Researcher: The target is the probable Fe(2+)-trafficking protein from Pseudoalteromonas translucida: MARTVFCQKLQKEAEGLGFQLYPGEIGEKIFNNISKEAWAQWQHKQTMLINEKHLNMMDPEHRSFLEQQMVGFLFENKEVEIEGYKPPEK

The starting antibody Fv, numbered sequentially along each chain, is: VH: QVQLVQSGAEVKKPGASVKVSCKAFGYTFTDYFIHWVRQAPGQGLEWVGWINPENGVTNYAQKFQGRVTMTRDTSISTAYMELSRLRSDDTAVYYCARLLYLVRSYDIWGQGTMVTVSS VL: DIQMTQSPSSVSASVGDRVTIACRASESIGGQLNWYQQRPGKAPQLLIYAARSLNSGVPSRFSGSGSGTDFTLTINSLQPEDFATYYCQQGYSERLTFGGGTKLEIK

Here is the predicted structure of the unmutated complex.
């Protein structure tokens, strides 16, 4: 039976992740507070960031940058920024 | 230097158990999940399961549920995989590997432990 | 679980050749695909992560491409040390899965 969490990103009850996938305290926070759907949204943006910023994932500073983007996207309602992209004004 | 060093080859009879160790060097053992992957002779890679060394939580492939136990001893930075009720199709090289979070790739592998099950 | 299908299962080639290996996922994995090289008698080694990013120390004759469900590994100008088995692996889902492997042999 799939577990349900109140997803902080989507602001609704949704299917949670089956397991803690990310280590440490932030991994626990994600497991308890982020839905499978929101996690998938982050994974797509993560790949875009790695490619657009040419991140070397063997470099701890680049991993820290990506982790900060993850936290901002999942918990702080921030958009993932792509170099040179400007959202349309409303 | 970062490495994973595994215990030596084992020869077992059907019905027995085997326990393989995997000792981590050069990094903080509890910061990375350890996965176990096996490879039968001439075959591909088969995921067995993982352990979170920080808290001991495990996840096993359904095929191995009930026969595999993964543990760790953080005081010596060592992960263990025990497989019970061995049968001949368990003959394989068993690898431990460190999972690099974010991109979820195996960046460091142990050298492998050959387990041979024969009557 | 996400099934990963590699093709071909084996390929014969000569030193200096260009080889392309395909990997297909049973559902979209975005760009979360890794490639490993396994030489005979050795553990696998990470070659490419995030579909196209080379791991440290990997020669530039290796490249990866693709997104979604279809991915390729290309080796330009094969060297003797490149004769090995290559595996793809998806890092997208909660349970990681490997392709069946592609054995690259000397013609």
């Amino acid at each position: 039976m799939a577990r349900t969490v109140f997803c902080q990103k989507l602001q609704k009850e949704a299917e949670g992740l089956g397991f803690q996938l990310y280590p440490g305290e932030i991994g626990e926070k994600i497991f308890n507070n982020i839905s499978k759907e929101a996690w998938a949204q982050w994974q797509h943006k993560q790949t875009m960031l790695i490619n657009e910023k040419h991140l070397n994932m063997m470099d701890p500073e680049h991993r820290s940058f990506l982790e900060q983007q993850m936290v901002g996207f999942l918990f702080e309602n921030k958009e993932v920024e792509i170099e040179g992209y400007k959202p349309p004004e409303k | 230097q970062v490495q994973l060093v595994q215990s030596g080859a084992e020869v077992k009879k059907p019905g027995a158990s085997v326990k393989v160790s995997c000792k981590a060097f050069g990094y903080t053992f509890t910061d990375y999940f350890i996965h176990w992957v096996r490879q039968a002779p001439g075959q591909g890679l088969e995921w067995v399961g993982w352990i979170n060394p920080e808290n001991g939580v495990t996840n096993y492939a359904q095929k191995f549920q009930g026969r595999v136990t993964m543990t760790r001893d953080t005081s010596i930075s060592t992960a263990y995989m025990e497989l019970s009720r061995l049968r001949s199709d368990d003959t394989a090289v068993y690898y431990c590997a460190r999972l690099l979070y974010l991109v979820r790739s195996y960046d460091i592998w142990g050298q492998g432990t050959m387990v041979t099950v024969s009557s | 679980d996400i099934q990963m299908t590699q093709s071909p299962s084996s390929v014969s080639a000569s030193v200096g050749d260009r080889v392309t290996i395909a990997c297909r996922a049973s559902e979209s994995i975005g760009g979360q695909l890794n490639w490993y090289q396994q030489r005979p008698g050795k553990a696998p080694q990470l070659l490419i992560y995030a579909a196209r990013s080379l791991n440290s120390g990997v020669p530039s004759r290796f490249s990866g491409s693709g997104s979604g469900t279809d991915f390729t590994l290309t080796i330009n100008s094969l060297q003797p040390e490149d004769f090995a088995t290559y595996y793809c692996q998806q890092g997208y889902s909660e349970r990681l899965t490997f392709g069946g492997g592609t054995k690259l042999e000397i013609k």

Modeller: All structures and outcomes here come from computational prediction, not from laboratory measurement.

Researcher: What happens with heavy Asn55Ser/light Tyr92Val?

Modeller: Heavy Asn55 grazes target Gln20, while light Tyr92 lies against target Gln43 and hydrogen-bonds to it through its backbone. Predicted affinity decreases, so the start remains the parent sequence. Neither replacement keeps a steady target contact. Losing the aromatic ring is the likelier cause, though the swaps are not separated.

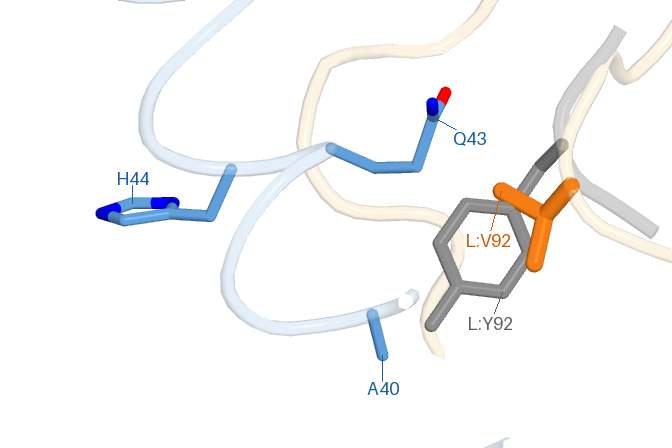
Light Tyr92Val near target Ala40, Gln43 and His44, with the old side chain gray, the new one orange and target residues blue. Throughout, dashed lines are the polar contacts of just the one model drawn; the description keeps to bonds found in a majority of the models.

Researcher: How about heavy Leu102Pro/light Gly30Leu?

Modeller: Heavy Leu102, in CDR-H3, sits among target Tyr22, Met57, Arg63 and Leu66, and light Gly30 skims target His44. This design is a predicted loss. Proline keeps a backbone hydrogen bond to target Gln46 but gives up target Tyr22 and Arg63. Its compact ring probably fills this pocket poorly, outweighing light Leu30's contacts with target Gln43 and His44.

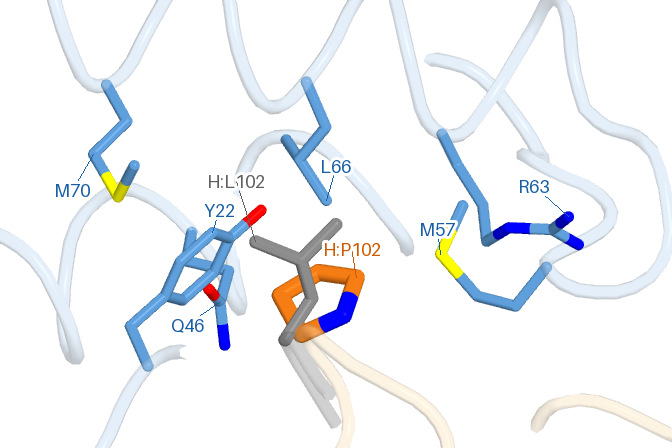
Heavy Leu102Pro among target Tyr22, Gln46, Met57, Arg63 and Leu66.

Researcher: And heavy Asp31Leu/light Gly31Gln?

Modeller: Both old residues are peripheral, heavy Asp31 by target Pro23 and light Gly31 by target Thr47. Predicted binding is essentially unchanged, and the parent sequence stays. The leucine remains marginal, while the glutamine meets target Thr47 and hydrogen-bonds to target Asn51. CDR-H3 loses contacts with target Met57 and Met58, which may offset those additions.

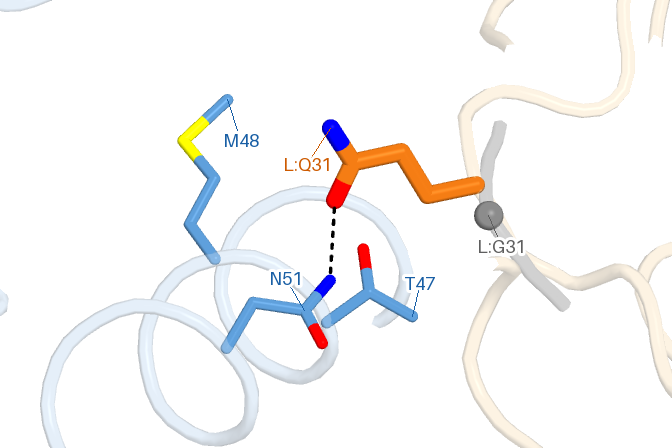
Light Gly31Gln beside target Thr47, Met48 and Asn51.

Researcher: What does light Arg52Pro do?

Modeller: This CDR-L2 arginine rests against target Asn51. Predicted affinity stays about level, so the swap is not kept. Proline touches the same residue, suggesting that neither arginine's length nor its charge is needed here.

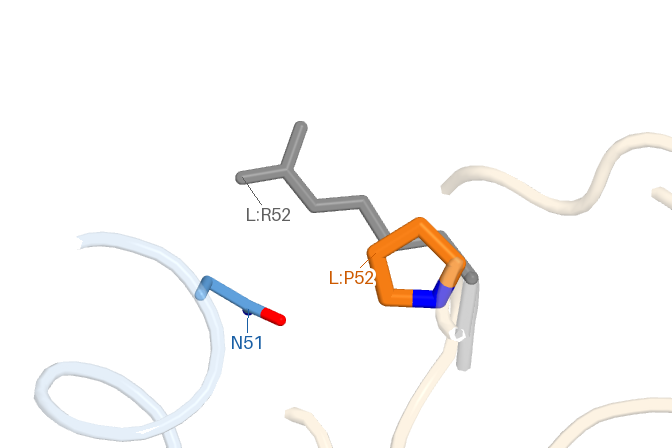
Light Arg52Pro next to target Asn51.

Researcher: What about heavy Leu102Phe/light Gly30Ile?

Modeller: Heavy Leu102 occupies the pocket of target Tyr22, Met57, Arg63 and Leu66, and light Gly30 hardly reaches target His44. Predicted affinity increases, and this design becomes the parent sequence. Phenylalanine keeps leucine's contacts and also presses against target Trp42, Gln46, Glu67 and Met70. The isoleucine meets target Gln43 and His44, and heavy Tyr32 gains a hydrogen bond to target Arg63. Fuller occupation of a largely hydrophobic pocket is a plausible reason, but this pair alone cannot assign credit.

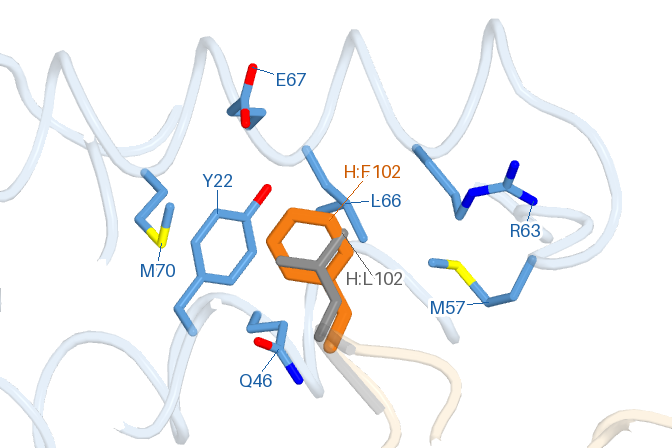
Heavy Leu102Phe among target Tyr22, Met57, Arg63, Leu66, Glu67 and Met70.

Researcher: How does heavy Phe33Ser/Leu100Glu fare?

Modeller: Heavy Phe33 covers target Gln20 and Pro23, and heavy Leu100 contacts target Met57, Met58 and Arg63. Predicted binding is slightly reduced, so neither swap stays. Serine makes no lasting contact, and glutamate retains only target Met57. Removing nonpolar surface probably costs something, perhaps cushioned by a new salt bridge between light Arg52 and target Glu52.

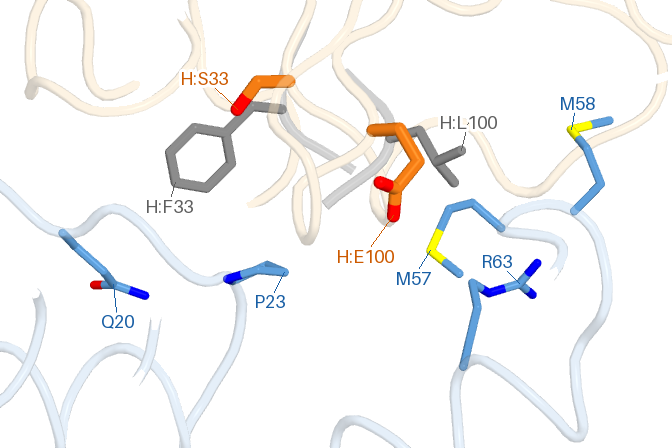
Heavy Phe33Ser/Leu100Glu with target Gln20, Pro23, Met57, Met58 and Arg63.

Researcher: And heavy Phe102Leu by itself?

Modeller: The phenylalanine spans the pocket from target Tyr22 to Met70. Predicted affinity decreases, and the parent sequence keeps the ring. Leucine holds target Met57, Arg63 and Leu66 and the backbone bond to target Gln46, but loses target Tyr22, Trp42, Glu67 and Met70. Because light Ile30 is unchanged, this isolates the preference for phenylalanine, probably for its greater reach.

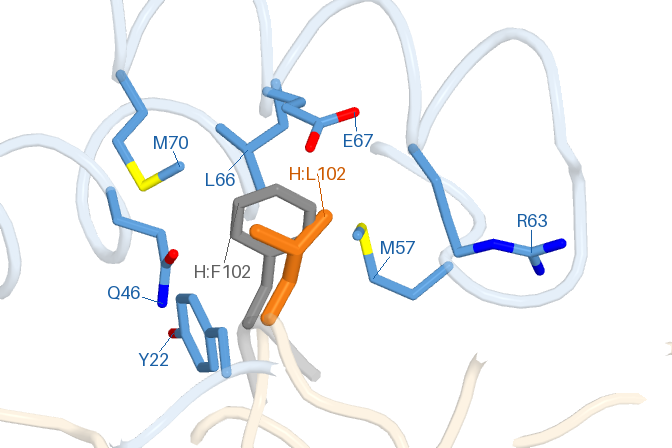
Heavy Phe102Leu among target Tyr22, Gln46, Met57, Leu66, Glu67 and Met70.

Researcher: What comes of light Gln32His/Arg52His?

Modeller: Light Gln32 touches target Gln43 and hydrogen-bonds to target Thr47, while light Arg52 now only brushes target Asn51. There is no clear predicted gain or loss, so the parent sequence stands. Light His32 preserves both interactions and adds a bond to target Gln43's backbone, and light His52 stays peripheral. Losses elsewhere, including heavy Tyr32's bond to target Arg63, may balance the addition.

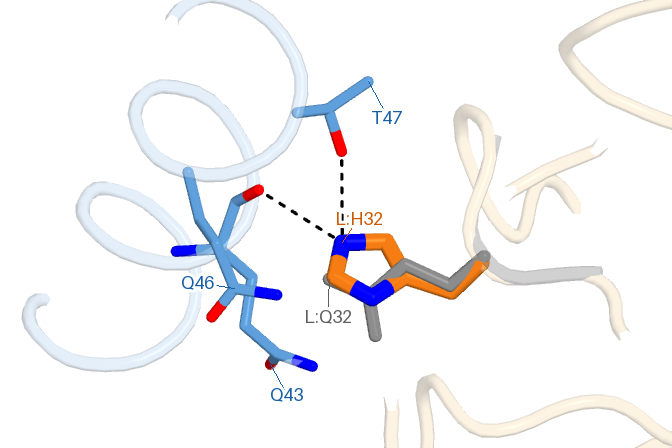
Light Gln32His beside target Gln43, Gln46 and Thr47.

Researcher: What about heavy Tyr32Asp/Asn55His?

Modeller: Heavy Tyr32 hydrogen-bonds to target Arg63, and heavy Asn55 lies just within reach of target Gln20 and Glu28. The result is a predicted loss, and both swaps are dropped. Histidine remains marginal, aspartate has no steady partner, and heavy Leu100 loses target Met57 and Arg63. Although its charge complements arginine, aspartate may be too short to stand in for tyrosine.

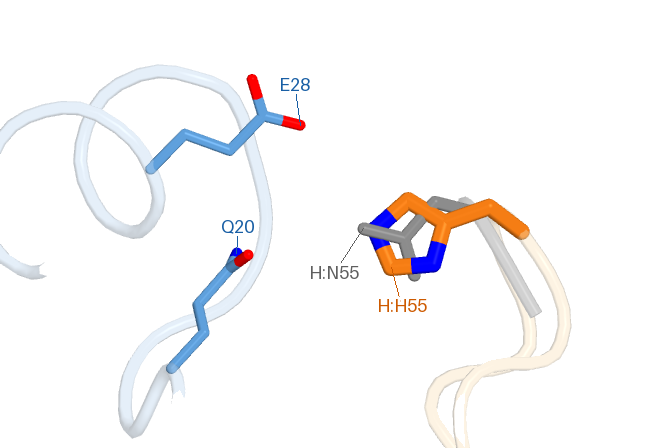
Heavy Asn55His near target Gln20 and Glu28.

Researcher: How does heavy Tyr101Pro compare?

Modeller: The tyrosine lies against target Tyr22 and Pro23. Predicted binding is slightly improved, making this the parent sequence. Proline keeps both contacts, and heavy Phe33 picks up target Leu21. The contacts do not clearly explain the gain, though proline may steady the loop beside heavy Phe102.

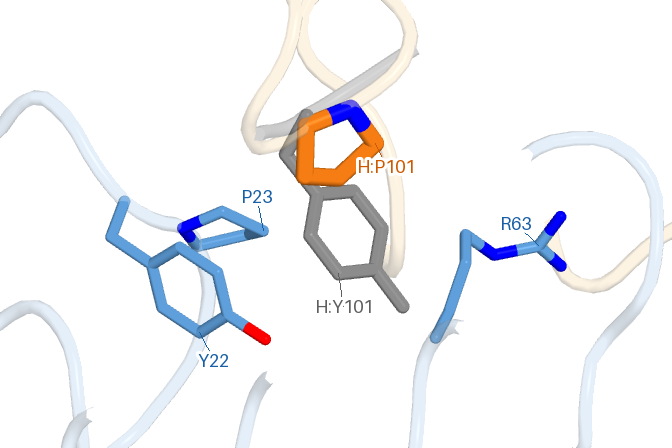
Heavy Tyr101Pro with target Tyr22, Pro23 and Arg63.

Researcher: And heavy Arg104Gly/light Gly31Leu?

Modeller: Heavy Arg104 has only glancing contact with target Leu21, as does light Gly31 with target Thr47. Predicted binding is reduced, so the parent sequence stays. Leucine settles against target Thr47, but the new glycine has no stable contact, and heavy Pro101 loses target Tyr22 and Pro23. Glycine may loosen CDR-H3, or leucine may shift the fit.

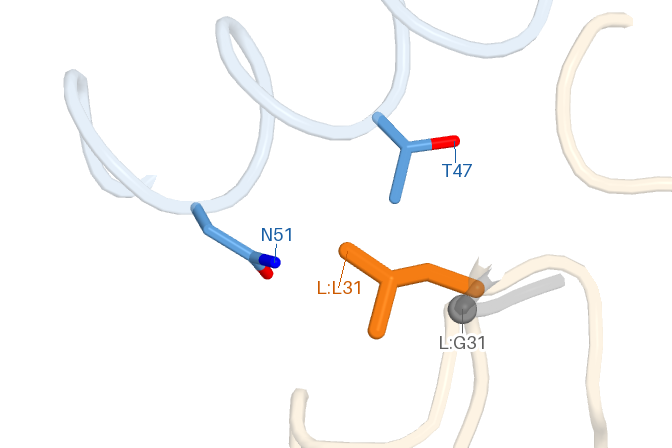
Light Gly31Leu beside target Thr47 and Asn51.

Researcher: What happens with light Gln32Met/Tyr92Phe?

Modeller: Both old residues now hydrogen-bond to target Gln43, the tyrosine through its backbone while also leaning on that residue. A slight predicted gain carries both swaps into the parent sequence. Methionine lies against target Gln43, while phenylalanine keeps tyrosine's interactions and adds target Ala40. This helix face may suit less polar side chains, though neither swap can be credited alone.

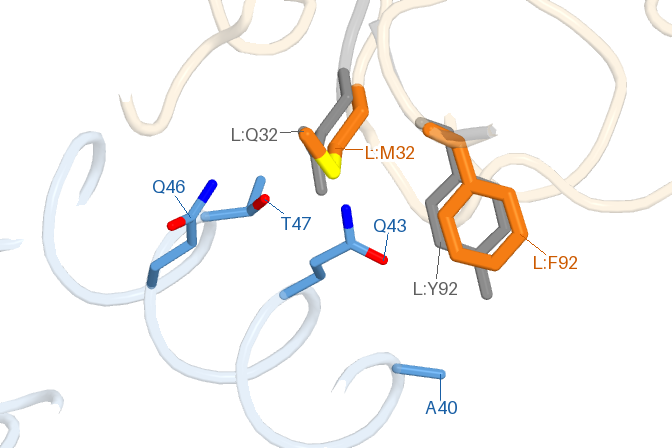
Light Gln32Met/Tyr92Phe with target Ala40, Gln43, Gln46 and Thr47.

Researcher: What does light Arg52Tyr do?

Modeller: The arginine again rests on target Asn51. Predicted binding is about the same, and arginine stays. Tyrosine only grazes that residue, consistent with this side chain contributing little.

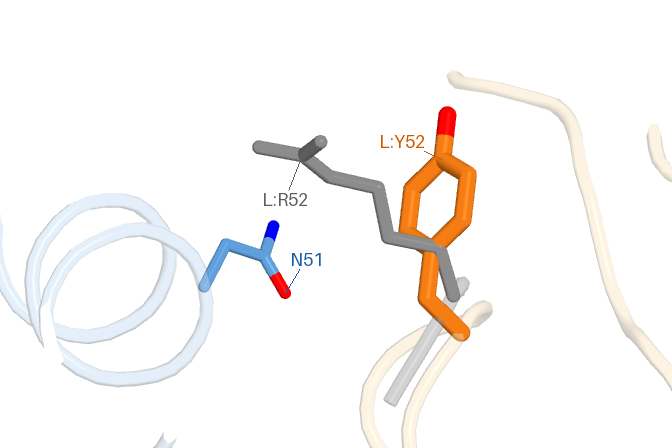
Light Arg52Tyr next to target Asn51.

Researcher: How about light Gly91Gln/Phe92His?

Modeller: Light Gly91 skims target Gln43, while light Phe92 covers target Ala40 and Gln43. Predicted affinity decreases, so neither swap is kept. Glutamine remains marginal, and histidine retains only the backbone bond to target Gln43. CDR-L2 also loses hydrogen bonds to target Asn51. A smaller, more polar ring probably covers the helix less well, though added bulk at light 91 could contribute.

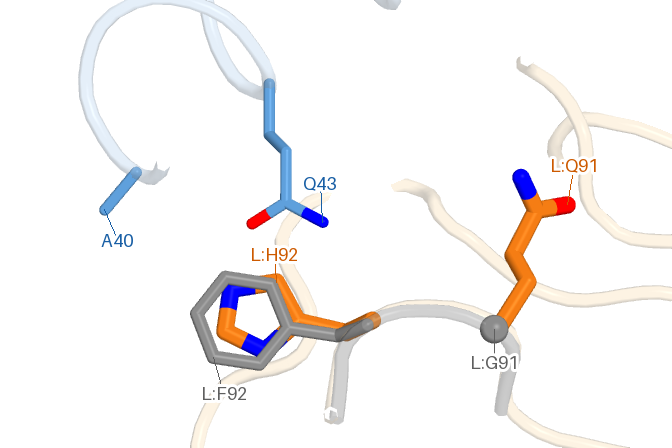
Light Gly91Gln/Phe92His near target Ala40 and Gln43.

Researcher: Which design ranks highest overall?

Modeller: The one carrying heavy Tyr101Pro/Leu102Phe and light Gly30Ile/Gln32Met/Tyr92Phe. Its predicted binding is greatly improved over the start, and its interface is modelled with confidence: VH: QVQLVQSGAEVKKPGASVKVSCKAFGYTFTDYFIHWVRQAPGQGLEWVGWINPENGVTNYAQKFQGRVTMTRDTSISTAYMELSRLRSDDTAVYYCARLLPFVRSYDIWGQGTMVTVSS VL: DIQMTQSPSSVSASVGDRVTIACRASESIIGMLNWYQQRPGKAPQLLIYAARSLNSGVPSRFSGSGSGTDFTLTINSLQPEDFATYYCQQGFSERLTFGGGTKLEIK

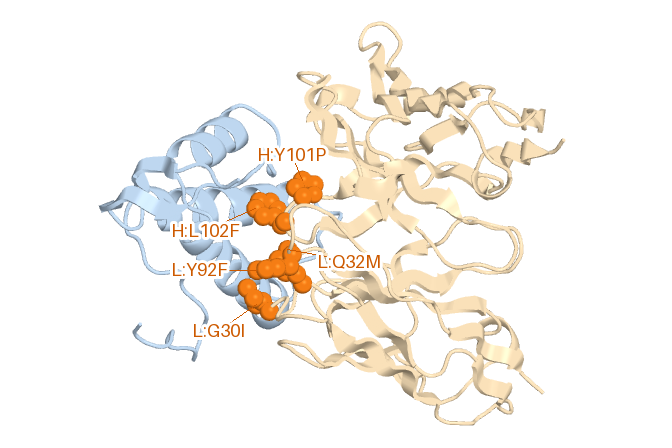
The whole final complex, with the target pale blue, the binder pale orange and side chains that differ from the start as orange spheres.

Researcher: So what does this target want from a binder?

Modeller: The predictions most clearly favor phenylalanine at heavy 102, filling the pocket lined by target Tyr22, Trp42, Met57, Leu66 and Met70, with a slight preference for proline at heavy 101. Paired swaps suggest keeping heavy Tyr32 to reach target Arg63, and nonpolar heavy Phe33 and Leu100 for the target loops around Pro23 and Met57.

On the light chain, also from paired swaps, they favor hydrophobic Ile30, Met32 and Phe92 along the helix bearing target Gln43. Light 52 tolerates varied side chains. Heavy Trp50 against target Phe19 and light Tyr49 against target Met57 also form part of the modelled interface, but no swap tests them.

The predictions argue against smaller residues at heavy 102 and, less directly, against valine or histidine at light 92, aspartate at heavy 32 and glycine at heavy 104. An extra hydrogen bond at the rim need not raise predicted affinity when contacts elsewhere are lost.